The target is a bacterial MIP18 family-like domain-containing protein. Its site spans the acidic first helix, the loop that follows, and parts of later helices.

Target sequence: MSDEDLVYEVLKECYDPEIPLNVVDLGLIYEVKANTDSVDIKMSVTSPACPSGTVIAGDIQKKLTEAGFPTPKVQIVMEPAWSPQRISEAGRKALGI

Starting antibody Fv: VH: QVQLQESGPGLVKPSETLSLTCTVSGFPLSMYIWHWVRQAPGKGLEWLGVIYNGGLTEYNTPFTSRLTISVDTSKNQFSLKLSSVTAADTAVYYCARELGTFFDHWGQGTLVTVSS VL: EIVLTQSPDFQSVTPKEKVTITCRASQSLELSLHWYQQKPDQSPKLLIKHVILLNSGIPSRFSGSGSGTDFTLTINSLEAEDAATYYCQQNRELSVTFGQGTKLEIK

Here is the predicted structure of the unmutated complex.
Amino acid sequence: MSDEDLVYEVLKECYDPEIPLNVVDLGLIYEVKANTDSVDIKMSVTSPACPSGTVIAGDIQKKLTEAGFPTPKVQIVMEPAWSPQRISEAGRKALGI
Amino acid sequence: QVQLQESGPGLVKPSETLSLTCTVSGFPLSMYIWHWVRQAPGKGLEWLGVIYNGGLTEYNTPFTSRLTISVDTSKNQFSLKLSSVTAADTAVYYCARELGTFFDHWGQGTLVTVSS
Amino acid sequence: EIVLTQSPDFQSVTPKEKVTITCRASQSLELSLHWYQQKPDQSPKLLIKHVILLNSGIPSRFSGSGSGTDFTLTINSLEAEDAATYYCQQNRELSVTFGQGTKLEIK
Repeated sequence: MSDEDLVYEVLKECYDPEIPLNVVDLGLIYEVKANTDSVDIKMSVTSPACPSGTVIAGDIQKKLTEAGFPTPKVQIVMEPAWSPQRISEAGRKALGI
Repeated sequence: QVQLQESGPGLVKPSETLSLTCTVSGFPLSMYIWHWVRQAPGKGLEWLGVIYNGGLTEYNTPFTSRLTISVDTSKNQFSLKLSSVTAADTAVYYCARELGTFFDHWGQGTLVTVSS
Repeated sequence: EIVLTQSPDFQSVTPKEKVTITCRASQSLELSLHWYQQKPDQSPKLLIKHVILLNSGIPSRFSGSGSGTDFTLTINSLEAEDAATYYCQQNRELSVTFGQGTKLEIK
């Protein structure tokens, strides 16, 4: 079990307030890198005007810190743009789509 | 803090419908995934079913013909109806919130007795 | 359905000793296995999530291990307040099951 695998499990506790689904099943997590003294996370938002990115990043930082990981660093990116095609099969079932 | 509280009749006659409501405070129901779990006296935990934040339900196989889970978003409540009950349905019924595949918040539980 | 089988069903234990409880799944769970403690007349309480992560406020004497189909809950130095029934739980593919429970009593 890698530290990155465990990071992804913790990230499933973090939900998007606009499309209420965890950020992993929603396809918002683009990259996770577990380093000795940091955990670097690259993520996107469901739309460019969405204010929820800061709220989600704060939640990620809190939950990874509580789980004992070194300094979580969340970078919000707009490229590549998020699309509904990124929603996992489990996420589509949970949303009823 | 999220709080869950079950309510409903504690006594139900055989063949009738058991009906319970879980009142949730602290979060809107549409944000999370909600479950019903029961525990017969002296027995283990038994999962009954789930309602997803989009309104889709899934029921444990033995209950698919008798169980309905529904939501009332205006009251921030979700409910359980179990039809055609027998003494085997006597149990403590819990509502619970799912977060990350585990249940982080549980109601206090309510005992429902099915008495002939 | 994924069946979770706990061992033992019951154990009488001495304070300060190490206790292990096992949970075996009928199919691979990867990291989707969680542990609960339930004291008499109380709701279950989440102890360990994702096999190894202690829930907030849980004492460090509790630990979890395992992967795939075989999982273990360990209480490193048992305290009297740990007398309870313990359950494992899985939620893979939106089908939830619990182990049958392991009751611990203090000698």

The structures and outcomes below are a model's predictions, plausible but never checked by experiment. Antibody residues are marked heavy or light and numbered sequentially along each chain.

Step 1 makes heavy Tyr32Val and light Leu53Val. The tyrosine rests on target Tyr15, the leucine on target Leu6 and Ala67. The mutant should bind far less avidly than the starting design, which is kept. No reliable binding mode emerges; the shorter side chains may cover too little surface.

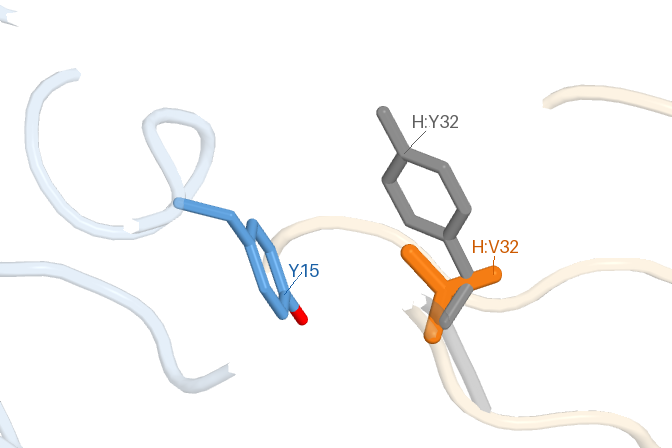
Heavy Tyr32Val by target Tyr15, overlaid on the earlier pose, with the old side chain gray, the new orange and the target blue. These views use one predicted model apiece and draw its polar contacts as dashes; the description keeps to bonds found in a majority of the models.

Step 2 logs heavy Glu58Trp and light Lys49His, whose old residues form salt bridges with target Lys93 and Glu13, respectively. Predicted affinity: much worsened, so both are dropped. The model cannot place the antibody with confidence, plausibly because both charge pairs are removed.

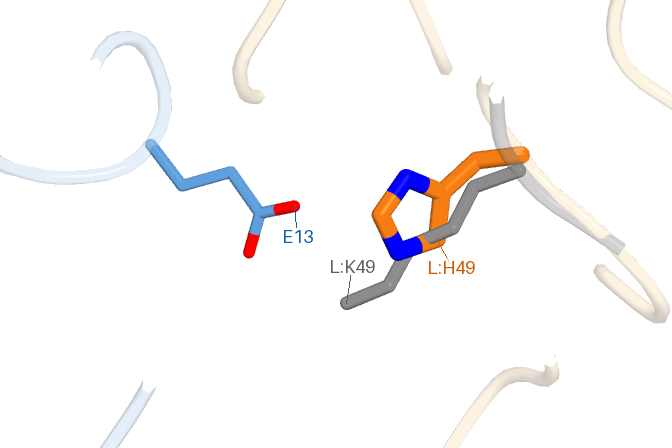
Light Lys49His by target Glu13, overlaid on the earlier pose.

Step 3 makes heavy Gly54Ser and Leu99His. The glycine grazes target Ala94 and Leu95, and the leucine lies against target Glu13 and Tyr15. For predicted binding, the pair is strongly detrimental and is discarded. Its placement is uncertain, leaving the cause unresolved.

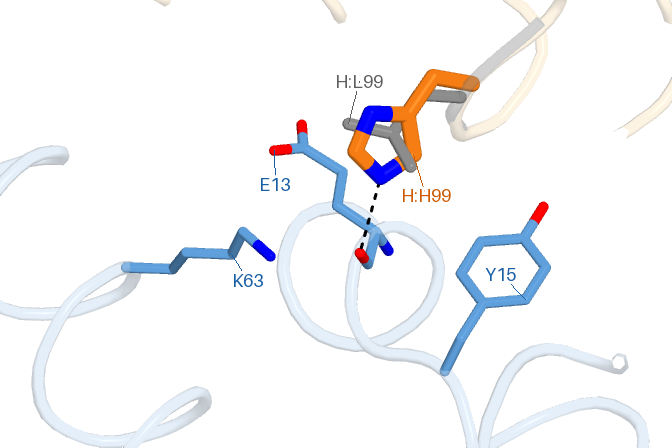
Heavy Leu99His with target Glu13, Tyr15 and Lys63.

Step 4 makes heavy Asn53Pro and light Ile52Arg. The asparagine hydrogen-bonds to the backbone of target Pro20, and the isoleucine touches target Met1 and Leu6. The mutant should bind far more avidly and becomes the best design so far. The new proline rests against target Pro20, while the arginine still reaches target Leu6 and forms a salt bridge with target Asp3. Ring contact and complementary charge may both contribute.

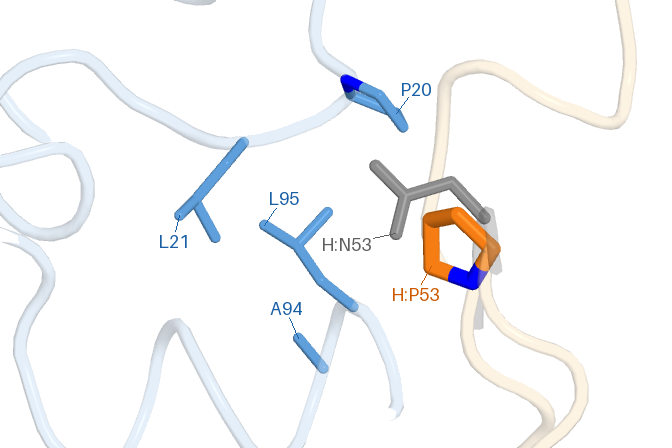
Heavy Asn53Pro with target Pro20, Leu21, Ala94 and Leu95.

Step 5 logs heavy Leu99Val and Gly100Asp in CDR-H3. The leucine contacts target Glu13 and Tyr15, and the glycine brushes target Lys12 and Glu13. Predicted affinity: worsened, and neither is kept. Valine loses target Tyr15, and light His50 loses its hydrogen bond to target Glu13. Aspartate meets target Lys12 but sits near target Glu9, so repulsion may compound the lost contacts.

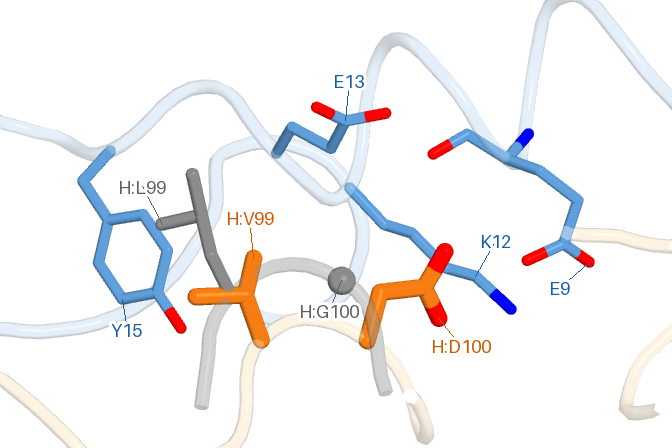
Heavy Leu99Val and Gly100Asp with target Glu9, Lys12, Glu13 and Tyr15.

Step 6 makes heavy Tyr32Val and Leu99Ile. Both old residues touch target Tyr15, and the leucine also meets target Glu13. As far as modelled binding goes, the pair is about neutral and is not adopted. These contacts survive, and heavy Tyr52 gains target Lys93, suggesting that branched nonpolar side chains suffice in this background.

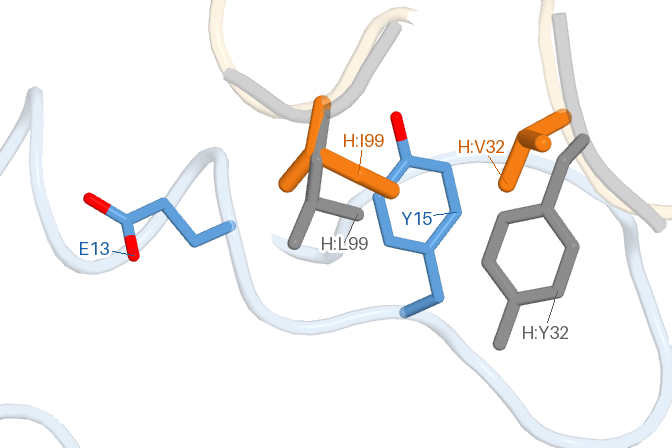
Heavy Leu99Ile and Tyr32Val with target Glu13 and Tyr15.

Step 7 makes heavy Glu58Tyr, at the salt bridge to target Lys93, and light Leu53Ile, against target Leu6 and Ala67. The mutant should bind less avidly than the best design so far and is set aside. Isoleucine keeps its neighbors, but tyrosine trades the bridge for a hydrogen bond to that lysine's backbone. Heavy Met31, Tyr32 and Gly54 also lose contacts, so the cost may extend beyond the missing charge.

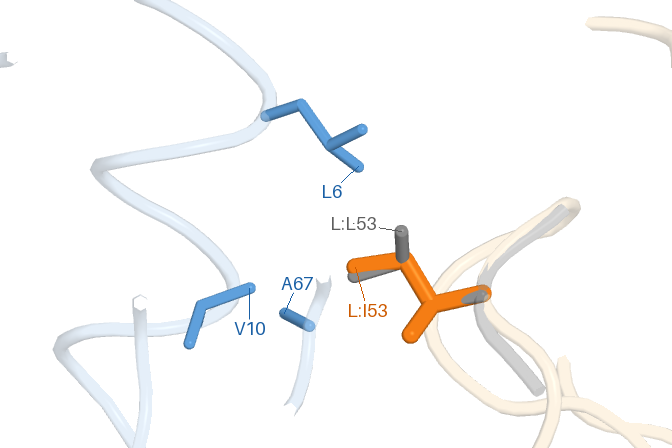
Light Leu53Ile with target Leu6, Val10 and Ala67.

Step 8 logs heavy Glu58Asp and Phe102Leu. The glutamate pairs with target Lys93, and the phenylalanine leans on target Glu13. Predicted affinity: improved, and both carry forward. The smaller residues preserve these interactions. Heavy Tyr52 gains target Lys93, heavy Pro53 gains target Ala94, and the heavy Gly100 backbone hydrogen-bonds to target Tyr15. Less bulk may let the loops settle closer.

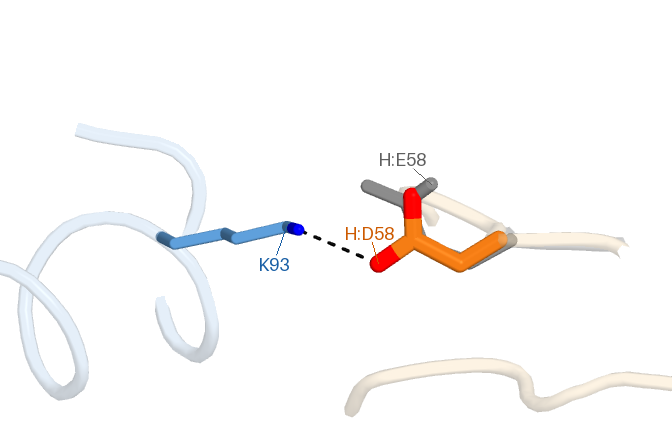
Heavy Glu58Asp with target Lys93.

Step 9 makes heavy Tyr52Asp and light His50Leu. The tyrosine covers target Lys93 and Ala94, and the histidine meets target Glu9. For computed binding, the pair is strongly detrimental and is dropped. No dependable pose results; losing either ring's contact surface could be responsible.

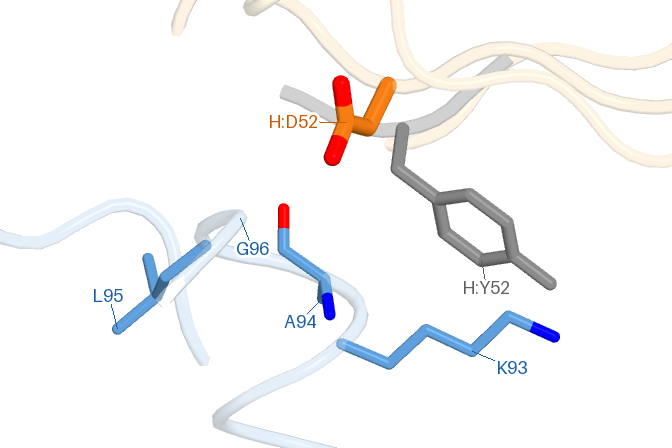
Heavy Tyr52Asp by target Lys93 through Gly96, overlaid on the earlier pose.

Step 10 makes heavy Met31Tyr and light Asn55Gln. The methionine touches target Pro20, while the asparagine has no lasting contact. The mutant should bind about as well as the best design so far, which stays. Tyrosine contacts target Tyr15, Pro17 and Pro20 and hydrogen-bonds to the backbone of target Asp16 and Pro17; glutamine remains unengaged. Heavy Pro53 loses target Pro20, perhaps offsetting the gains.

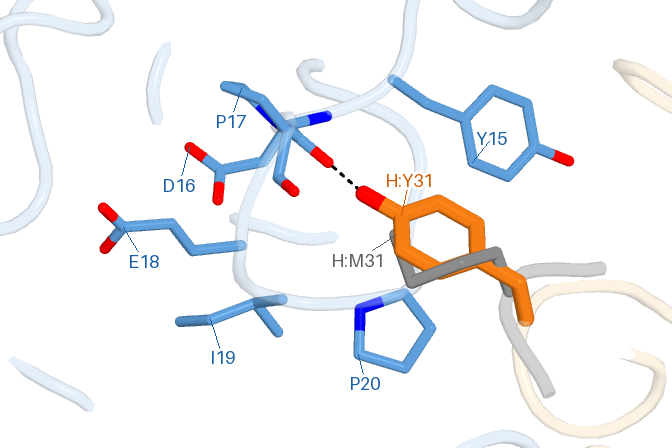
Heavy Met31Tyr with the target loop from Tyr15 to Pro20.

Step 11 logs heavy Leu102Glu with light Leu29Val and Ser95Pro. Only the heavy leucine steadily touches the target, at Glu13. Predicted affinity: improved, and all three carry forward. Glutamate stays against target Glu13 despite their like charges, and neither light residue gains a contact. The backbone hydrogen bond to target Tyr15 shifts from heavy Gly100 to heavy Leu99. These contacts do not explain the gain.

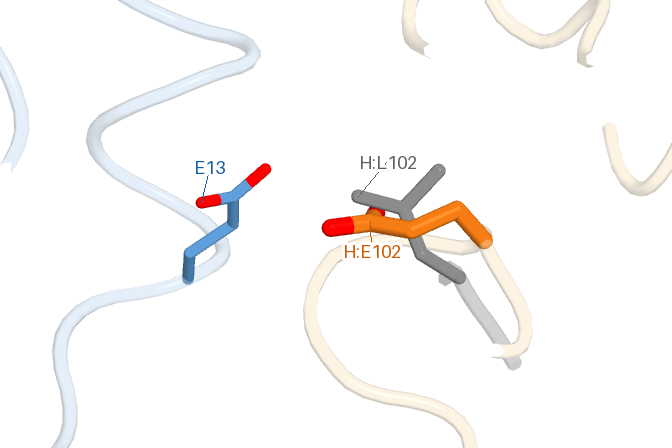
Heavy Leu102Glu with target Glu13.

Step 12 makes heavy Asp58Thr with light Ser32Lys and Arg52Leu. The aspartate pairs with target Lys93, the serine skims target Glu9, and the arginine engages target Asp3 and Leu6. As far as predicted binding goes, the set is strongly detrimental and is discarded. Threonine disengages, lysine approaches the positive target Lys12, and leucine touches target Met1 and Leu6. Lost salt bridges and repulsion probably contribute, along with lost heavy-chain contacts to target Tyr15 and Ala94.

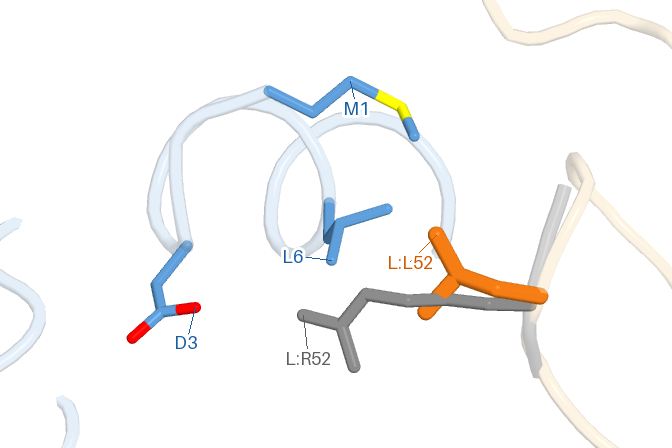
Light Arg52Leu with target Met1, Asp3 and Leu6.

Step 13 makes heavy Tyr52Trp, Leu99Ser and Glu102Tyr. The tyrosine lies on target Lys93 and Ala94, the leucine on target Glu13 and Tyr15, and the glutamate on target Glu13. The mutant should bind far less avidly and is not kept. Its pose is unsettled; tryptophan's bulk or serine's lack of nonpolar surface might contribute.

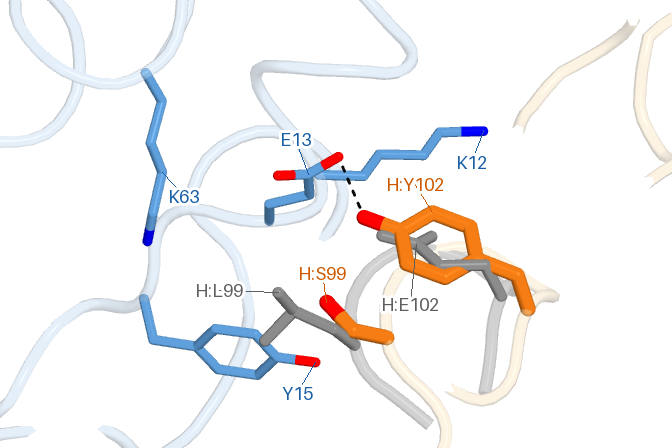
Heavy Leu99Ser and Glu102Tyr with target Lys12, Glu13, Tyr15 and Lys63.

Step 14 logs heavy Tyr32Leu and Asp58Phe with light Val51Tyr. The old residues meet target Tyr15, Lys93 and Met1, respectively. Predicted affinity: much worsened, so all are dropped. The model finds no convincing complex. Removing the acid opposite target Lys93 fits earlier declines, though its effect is not isolated.

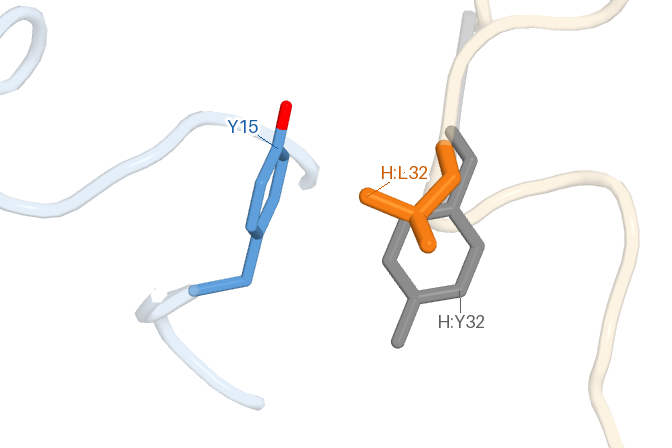
Heavy Tyr32Leu with target Tyr15.

Step 15 makes light Leu53Asn and Leu94Asp. The first leucine sits against target Leu6 and Ala67, and the second just reaches target Lys93. For expected binding, the pair is strongly detrimental and is set aside. No trustworthy pose appears, but polar asparagine probably suits that nonpolar patch poorly.

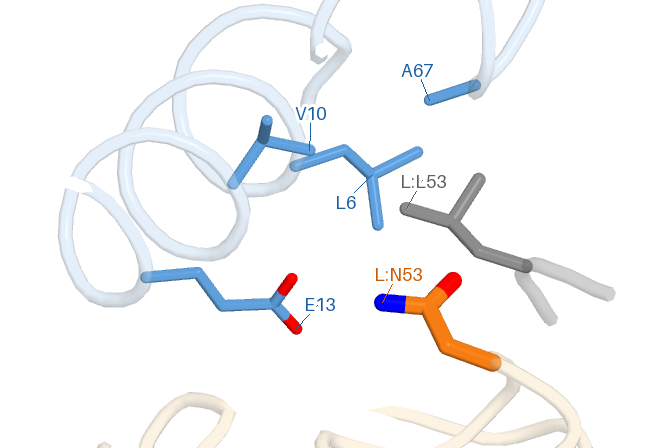
Light Leu53Asn with target Leu6, Val10, Glu13 and Ala67.

The overall best is the step 11 design, predicted to bind far better than the start. It carries heavy Asn53Pro, Glu58Asp and Phe102Glu, with light Leu29Val, Ile52Arg and Ser95Pro.

Final sequence: VH: QVQLQESGPGLVKPSETLSLTCTVSGFPLSMYIWHWVRQAPGKGLEWLGVIYPGGLTDYNTPFTSRLTISVDTSKNQFSLKLSSVTAADTAVYYCARELGTEFDHWGQGTLVTVSS VL: EIVLTQSPDFQSVTPKEKVTITCRASQSVELSLHWYQQKPDQSPKLLIKHVRLLNSGIPSRFSGSGSGTDFTLTINSLEAEDAATYYCQQNRELPVTFGQGTKLEIK

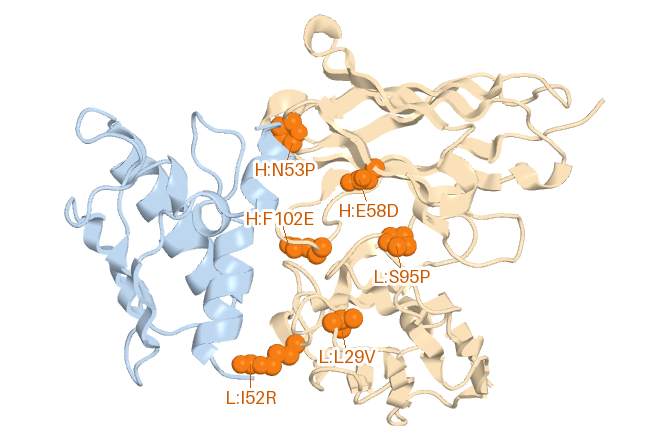
The final complex, with the target pale blue, the antibody pale orange and side chains that differ from the start as orange spheres.

The predictions favor complementary charges: an acid at heavy 58 for target Lys93, light Arg52 for target Asp3, and light Lys49, alongside the hydrogen-bonding light His50, for target Glu13. They also favor nonpolar cover: leucine or isoleucine at heavy 99 and tyrosine or valine at heavy 32 on target Tyr15, heavy Pro53 on target Pro20, heavy Tyr52 over target Lys93 and Ala94, and light Leu31 and Leu53 around target Leu6.

They disfavor variants that remove those salt bridges, put small polar residues at heavy 52, heavy 99 or light 53, or add like charges near target Glu9 and Lys12, although heavy Glu102 is tolerated beside target Glu13. Because every step combines edits, each preference for a single position remains an inference.